Interviewer: The target is the toxin RelE from Gammaproteobacteria, with this sequence: MFSANIIRAAFKELSKLPVGLKVSMIEAIEELEAAGTDLKEPKVRDIGNGLKELRVNASEGIARGFFFFAVGQQFYVVHILQKKTQKTPKKSLDLANQRMKEIKRSLNNV

The starting binder is this nanobody: QVQLQESGGGLVQAGGSLRLSCAASGSVSNIKFMGWYRQAPGKQREFVAISYGNSDYPAGSVKGRFTISRDNAKNTVYLQMNSLEPEDTAVYYCNVIRSGKQYWGQGTQVTVSA

A model of the two together, with the target as the first chain:
């Protein structure tokens, strides 16, 4: 079992989702906690450099949750986006990568 | 199959405090998402605070005045409301999301008089 860490900025983004996408995203995060690294395509996509994309749909459209796995059977959700198209905006990918780098730096500071 | 029961609402003077409780029962093992919303007369229901696992996220409008907490052993979420203002007057609702379903309590009235 893995433990989800939803960072404050990602939680704000989650709270702004339409209700159906919010419920679906929470369900997907719970599935990821249960399955860990066993959760694969199409639910999870590798973005690169450890960043991964959790993919959800509901009647209101499409959302993505960006996360990475960390030591100790845990993962960090760093960005949540409601998409208007199938393609993830470069700005969102850059933001998710920036947040991942900041968190990894914090975890390495003993 | 989750039942939610809120308590702790009431009438309080501006500047006062209240503590709301919401107990979940039924199929309650491993509930991760619990939260509080409110609805003032003539307004839409709005976010107040959410707890996921051990992490707590108050809305910006109540940050510093309201604190969400939970007792996982009792499947209970609390909302400590301090420095209450008349604008906080609303029905406060408990919310749980579990297994792809959303559950609501019946609400508890909070009334803040000047």
């Amino acid at each position: 079992m893995f433990s989800a860490n939803i960072i404050r900025a990602a939680f704000k983004e989650l709270s702004k989702l339409p209700v159906g996408l919010k419920v679906s995203m929470i369900e997907a995060i719970e599935e990821l906690e249960a399955a860990g690294t066993d959760l694969k395509e199409p639910k999870v996509r590798d973005i690169g450099n450890g960043l991964k994309e959790l993919r959800v749909n509901a009647s209101e459209g499409i959302a993505r949750g960006f996360f990475f796995f960390a030591v100790g059977q845990q993962f960090y959700v760093v960005h949540i986006l409601q998409k208007k198209t199938q393609k993830t905006p470069k700005k969102s990918l850059d933001l998710a990568n920036q947040r991942m780098k900041e968190i990894k730096r914090s975890l390495n500071n003993v | 199959q989750v039942q939610l029961q809120e308590s702790g609402g009431g009438l309080v003077q501006a500047g006062g405090s209240l503590r709301l409780s919401c107990a979940a029962s039924g199929s309650v093992s491993n509930i991760k998402f619990m939260g509080w919303y409110r609805q003032a007369p003539g307004k839409q229901r709005e976010f107040v605070a959410i707890s996921y696992g051990n992490s707590d996220y108050p809305a910006g409008s109540v940050k510093g005045r309201f604190t969400i907490s939970r007792d996982n052993a009792k499947n209970t979420v609390y909302l400590q409301m301090n420095s209450l203002e008349p604008e906080d007057t609303a029905v406060y609702y408990c919310n749980v999301i579990r297994s792809g379903k959303q559950y609501w309590g019946q609400g508890t009235q909070v009334t803040v008089s000047a």

Designer: All structures and binding effects here are computed predictions, with no experimental measurements behind them.

Interviewer: Numbering each chain sequentially, what does S55Q in the binder's CDR2 do?

Designer: It ranks about level with the starting design, which remains the incumbent. Serine has no lasting contact, while the longer glutamine hydrogen-bonds to the target backbone at A4 and I6 and rests against N5 and F11. These added contacts bring no clear predicted gain.

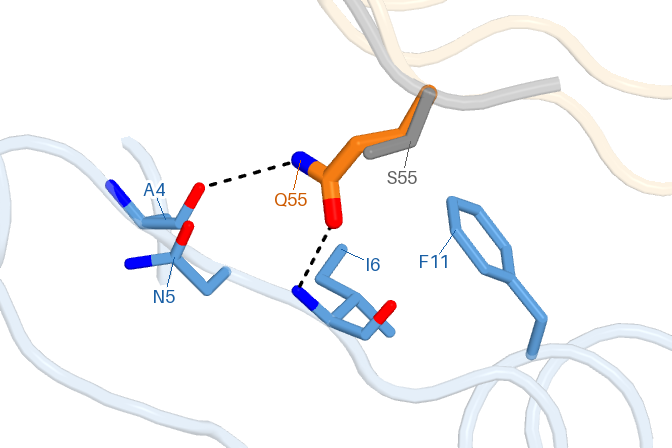
Binder mutation S55Q is shown with the old side chain in gray, the new one in orange, and target residues A4, N5, I6 and F11 in blue. Here and below, any dashes link polar atoms that lie close in one sampled model; the text follows the consensus of the predictions, so the two can differ.

Interviewer: What about Q102Y, in CDR3?

Designer: The mutant is a poorer predicted binder. Glutamine only grazes the target's V19 and V23, whereas tyrosine packs against both. A ring on two valines looks chemically reasonable, so the contacts don't explain the loss.

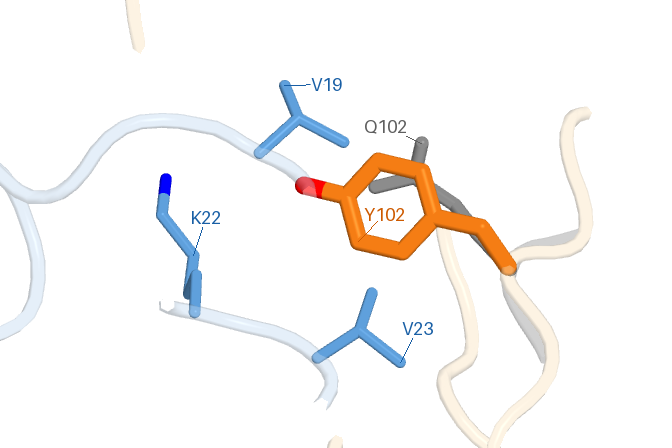
Binder mutation Q102Y is shown with target residues V19, K22 and V23.

Interviewer: How does F33V in CDR1 fare?

Designer: It is computed to be strongly unfavorable. Phenylalanine lies against I26 on a target helix, and with valine the model cannot place the binder reliably. Valine is also hydrophobic, but it is probably too short to fill that space.

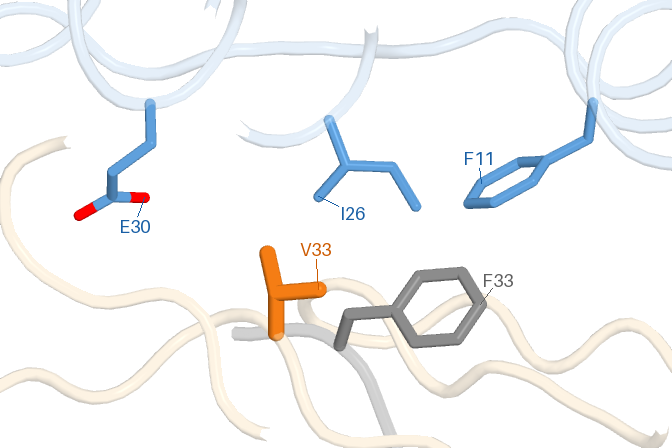
Binder mutation F33V appears with target residues F11, I26 and E30.

Interviewer: And Y57I, in CDR2?

Designer: That mutant ranks lower. Tyrosine hydrogen-bonds to the backbone of target I6 and leans on R8 and F11. Isoleucine keeps F11 and picks up K12, but its side chain has neither a broad ring nor a hydrogen-bonding group, and either loss may matter.

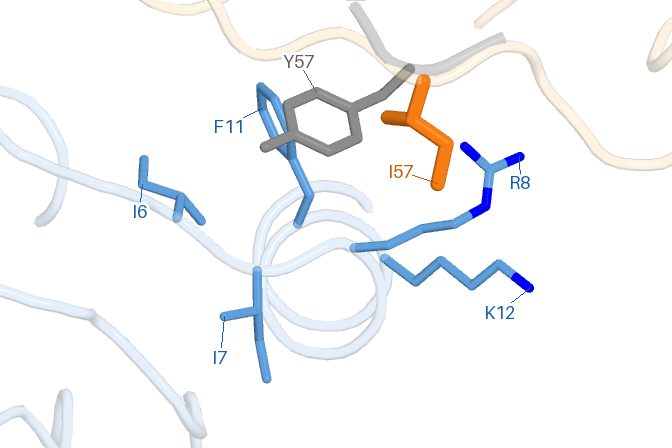
Binder mutation Y57I is drawn with target residues I6, I7, R8, F11 and K12.

Interviewer: Suppose Y52L and Y57W in CDR2 come together with S99F in CDR3.

Designer: The predicted effect is strongly negative. In the incumbent, Y52 covers the target's hydrophobic I6, I26 and I29 and hydrogen-bonds to E33. Binder Y57 holds the target backbone, and S99 just brushes target E27 and E30. The mutant removes both tyrosine hydroxyls and adds a greasy ring near those acids, but it has no dependable docking, and I can't single out one cause.

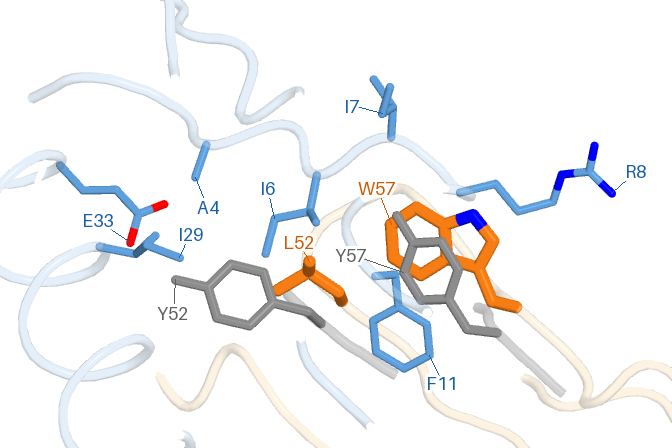
Binder mutations Y52L and Y57W are shown with target residues including I6, R8, F11, I29 and E33.

Interviewer: What does Y57K do on its own?

Designer: By the model, this mutant is less likely to bind. Its placement is uncertain, so I can't say what replaces tyrosine's contacts with target I6, R8 and F11. A flexible, positive lysine may be a poor substitute for a ring beside that arginine and phenylalanine.

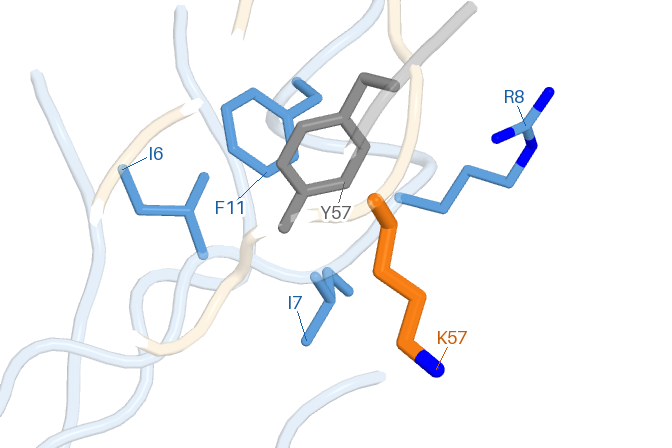
Binder mutation Y57K appears with target residues I6, I7, R8 and F11.

Interviewer: What happens with Q102E?

Designer: It is computed to be favorable, and the mutant becomes the incumbent. Where glutamine merely skims target V19 and V23, the similarly sized glutamate forms a salt bridge with target K22. Since tyrosine ranks lower here, complementary charge seems more useful than extra packing.

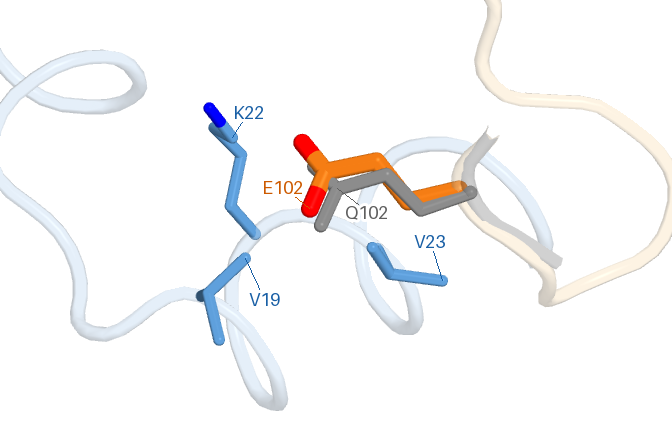
Binder mutation Q102E is drawn with target residues V19, K22 and V23.

Interviewer: With E102 carried forward, how does K32R in CDR1 compare?

Designer: It ranks higher, so R32 joins E102 in the incumbent. Lysine packs against target E33 and forms a salt bridge with it. Arginine keeps the bridge while lying against E30, and its broader charged group may fit this acidic stretch of helix better.

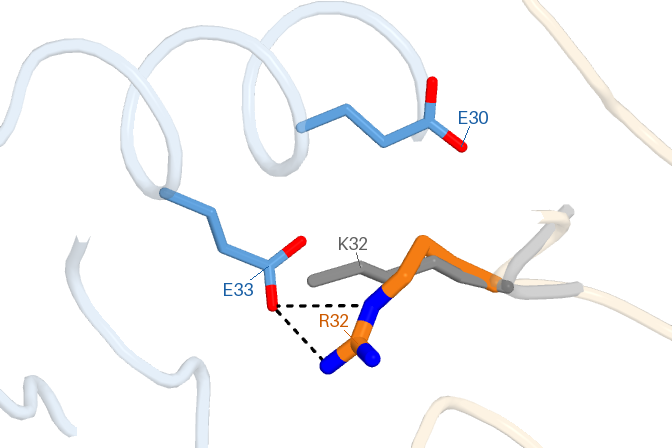
Binder mutation K32R is shown with target residues E30 and E33.

Interviewer: What about R32Y combined with K101G and E102W in CDR3?

Designer: That is a far poorer predicted binder. Neutral rings replace the charges that pair with target E33 and K22, and glycine replaces a lysine that hardly reaches target V23. No reliable bound arrangement emerges. Losing both salt bridges is a plausible cause, though a more flexible loop could contribute.

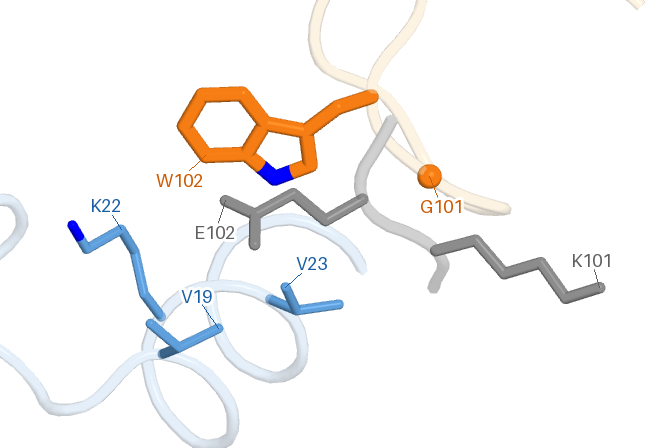
Binder mutations E102W and K101G appear with target residues V19, K22 and V23.

Interviewer: And Y52K, Y57Q and E102W together?

Designer: The mutant ranks far lower. It gives up the tyrosine on target I6, I26, I29 and E33, the tyrosine on I6, R8 and F11, and the salt bridge to K22. The model finds no convincing fit. Putting lysine into a largely hydrophobic patch may be costly, but the three effects can't be separated.

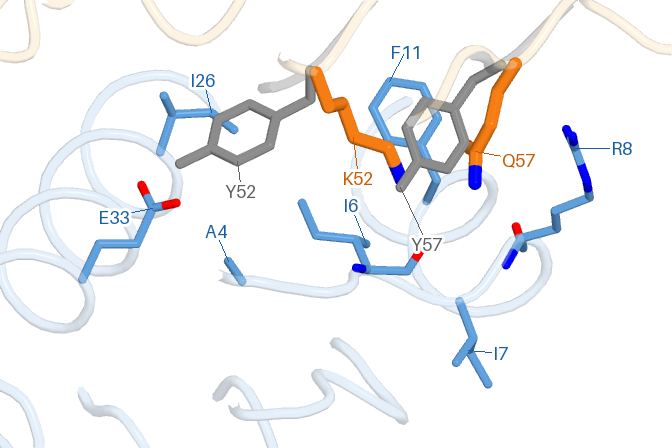
Binder mutations Y52K and Y57Q are overlaid on the incumbent's pose, with target residues including I6, R8, F11, I26 and E33.

Interviewer: How do N30A and R32I in CDR1 fare alongside Y57W?

Designer: Together they are computed to be highly unfavorable. Binder N30 has only a glancing contact with target M1, but R32 supplies the bridge to E33 and Y57 the backbone bond to I6. Isoleucine cannot pair with an acid, and tryptophan changes both ring shape and donor position. Either could matter, but the mutant's position is too uncertain to tell.

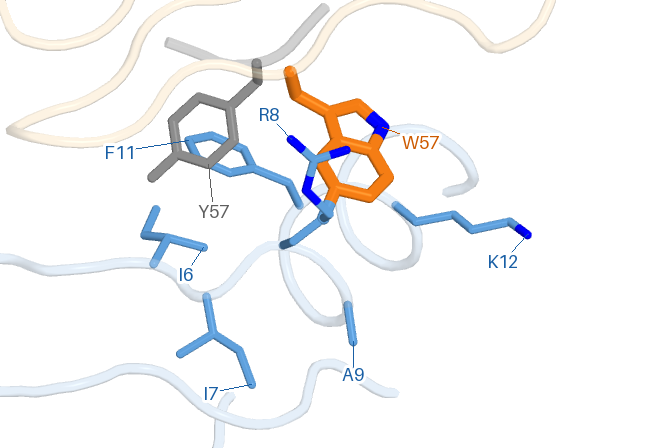
Binder mutation Y57W is drawn with target residues I6, I7, R8, A9, F11 and K12.

Interviewer: What follows from I97M, G100R and K101S, all in CDR3?

Designer: The model makes this mutant much less likely to bind. The incumbent's I97 sits on target V23 and I26, while G100 lightly touches V23 and E27, and K101 skims V23. The mutant has no trustworthy pose. Methionine may fit less snugly than branched isoleucine, or losing glycine may reshape the loop, but neither idea is tested alone.

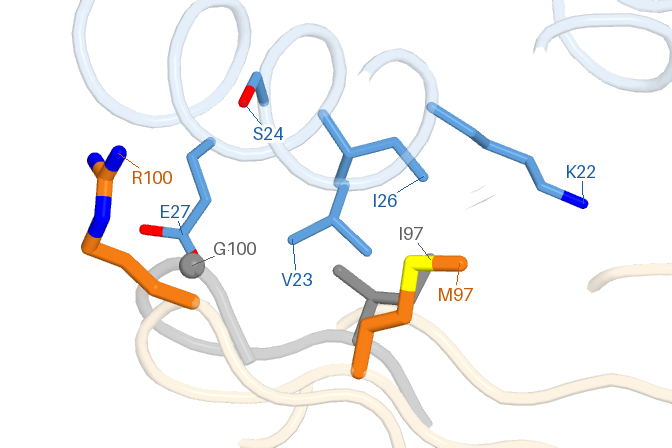
Binder mutations I97M and G100R are shown with target residues K22, V23, S24, I26 and E27.

Interviewer: What about F33Y, D56S and S99A, one in each CDR?

Designer: The predicted effect is positive, and all three pass into the incumbent. Y33 packs against target F11 and I26, as phenylalanine does. Binder D56 has a backbone hydrogen bond to target R8, which S56 scarcely touches, and position 99 stays at the fringe of target E27 and E30. Nothing in those contacts clearly explains the gain.

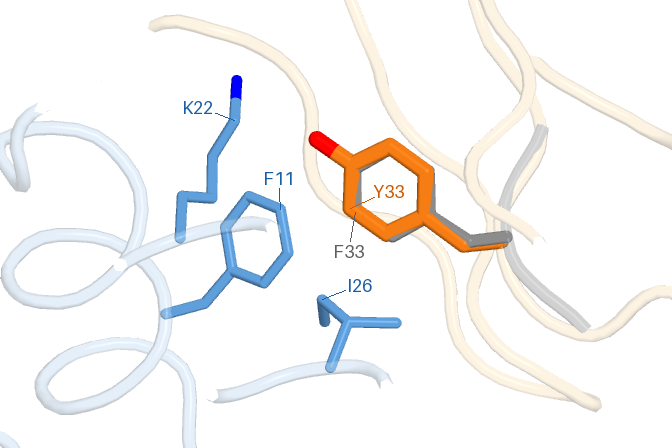
Binder mutation F33Y appears with target residues F11, K22 and I26.

Interviewer: On that background, what does Y57R do?

Designer: It gives a much poorer predicted binder. Arginine keeps the backbone bond to target I6 and the contact with F11, but packs against R8 in place of I6. Elsewhere, binder Y33 loses target F11, binder Y52 gains A4 and F11, and framework residue F47 gains target K12. The hydrogen bond alone is apparently insufficient. Tyrosine's ring may matter too, which would fit the isoleucine and lysine results.

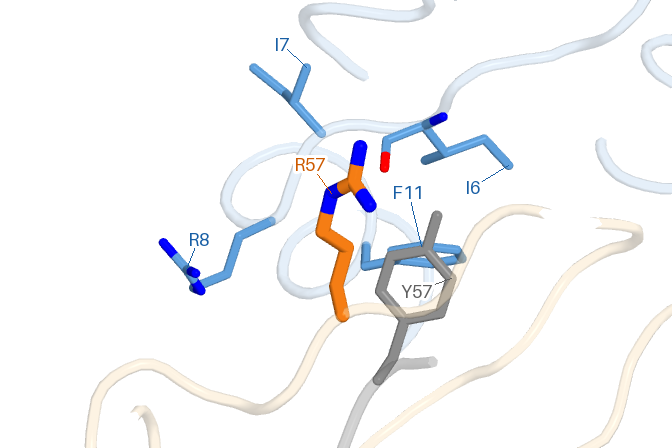
Binder mutation Y57R is drawn with target residues I6, I7, R8 and F11.

Interviewer: And A99S, which restores the original serine?

Designer: The predicted effect is about neutral, and the incumbent keeps A99. Both small residues make only marginal contact with target E27 and E30. This suggests that the earlier gain comes from F33Y, D56S or the two together.

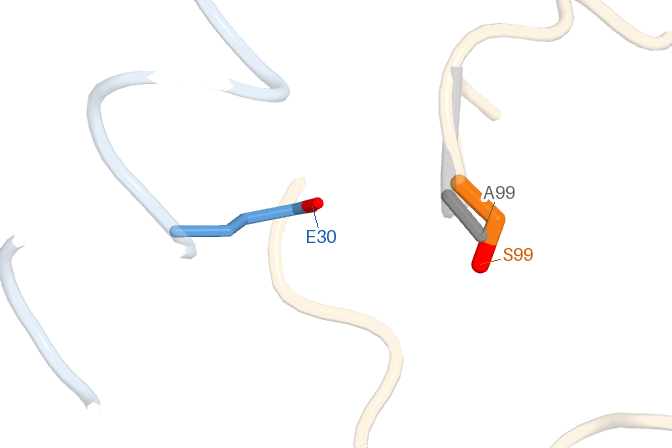
Binder mutation A99S is shown with target residue E30.

Interviewer: How does Y33G compare?

Designer: It ranks far below the incumbent. Tyrosine spans target F11 and I26, while glycine makes no stable contact. Binder F47 also loses F11 and Y57 loses its packing on I6, although Y52 picks up F11. Taken with F33V, this suggests that a ring at 33 fills a space and helps seat its neighbors.

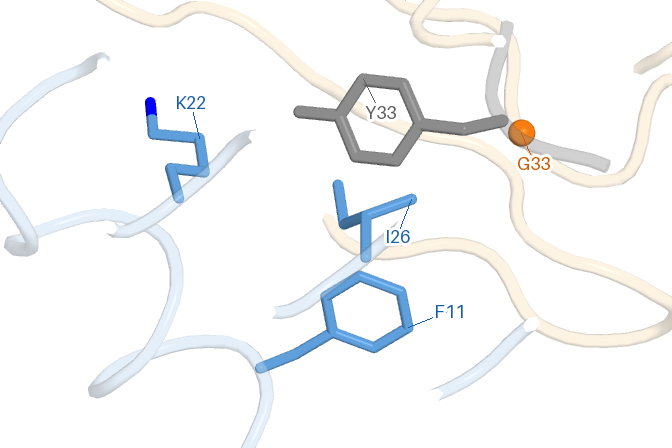
Binder mutation Y33G appears with target residues F11, K22 and I26.

Interviewer: Which design is the best overall?

Designer: The one carrying K32R, F33Y, D56S, S99A and Q102E is a far better predicted binder than the start, and its interface is modelled with confidence. Its sequence is: QVQLQESGGGLVQAGGSLRLSCAASGSVSNIRYMGWYRQAPGKQREFVAISYGNSSYPAGSVKGRFTISRDNAKNTVYLQMNSLEPEDTAVYYCNVIRAGKEYWGQGTQVTVSA

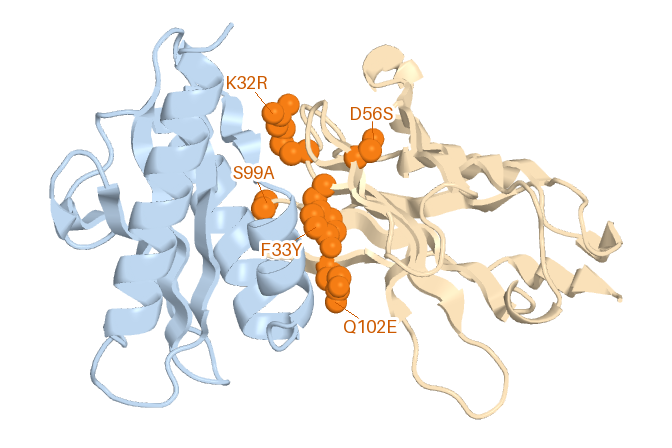
The whole final complex is shown with the target in pale blue, the binder in pale orange, and the side chains that differ from the start as orange spheres.

Interviewer: So what does this target want from a binder?

Designer: The predictions favor an aromatic core over the target's I6, F11, I26 and I29. That means a ring at binder position 33, tyrosine at 52 to pack and hydrogen-bond to target E33, and tyrosine at 57 to pack and reach the I6 backbone. Around them, the binder's hydrophobic F47 and I50 meet target F11, I97 lies on K22, V23 and I26, and framework Y37 hydrogen-bonds to K22. The evidence is firmest for 33 and 57, since 52 and 97 change only in combinations and 37, 47 and 50 never change.

They also favor complementary charges: arginine at 32 facing target E33, and glutamate at 102. The latter pairs with target K22 when introduced, although that bridge is not among the final model's main contacts.

They argue against small side chains at 33, aliphatic or positive ones at 57, tyrosine at 102, and replacing several contact residues at once. Extra contacts alone, as with glutamine at 55, need not improve predicted binding.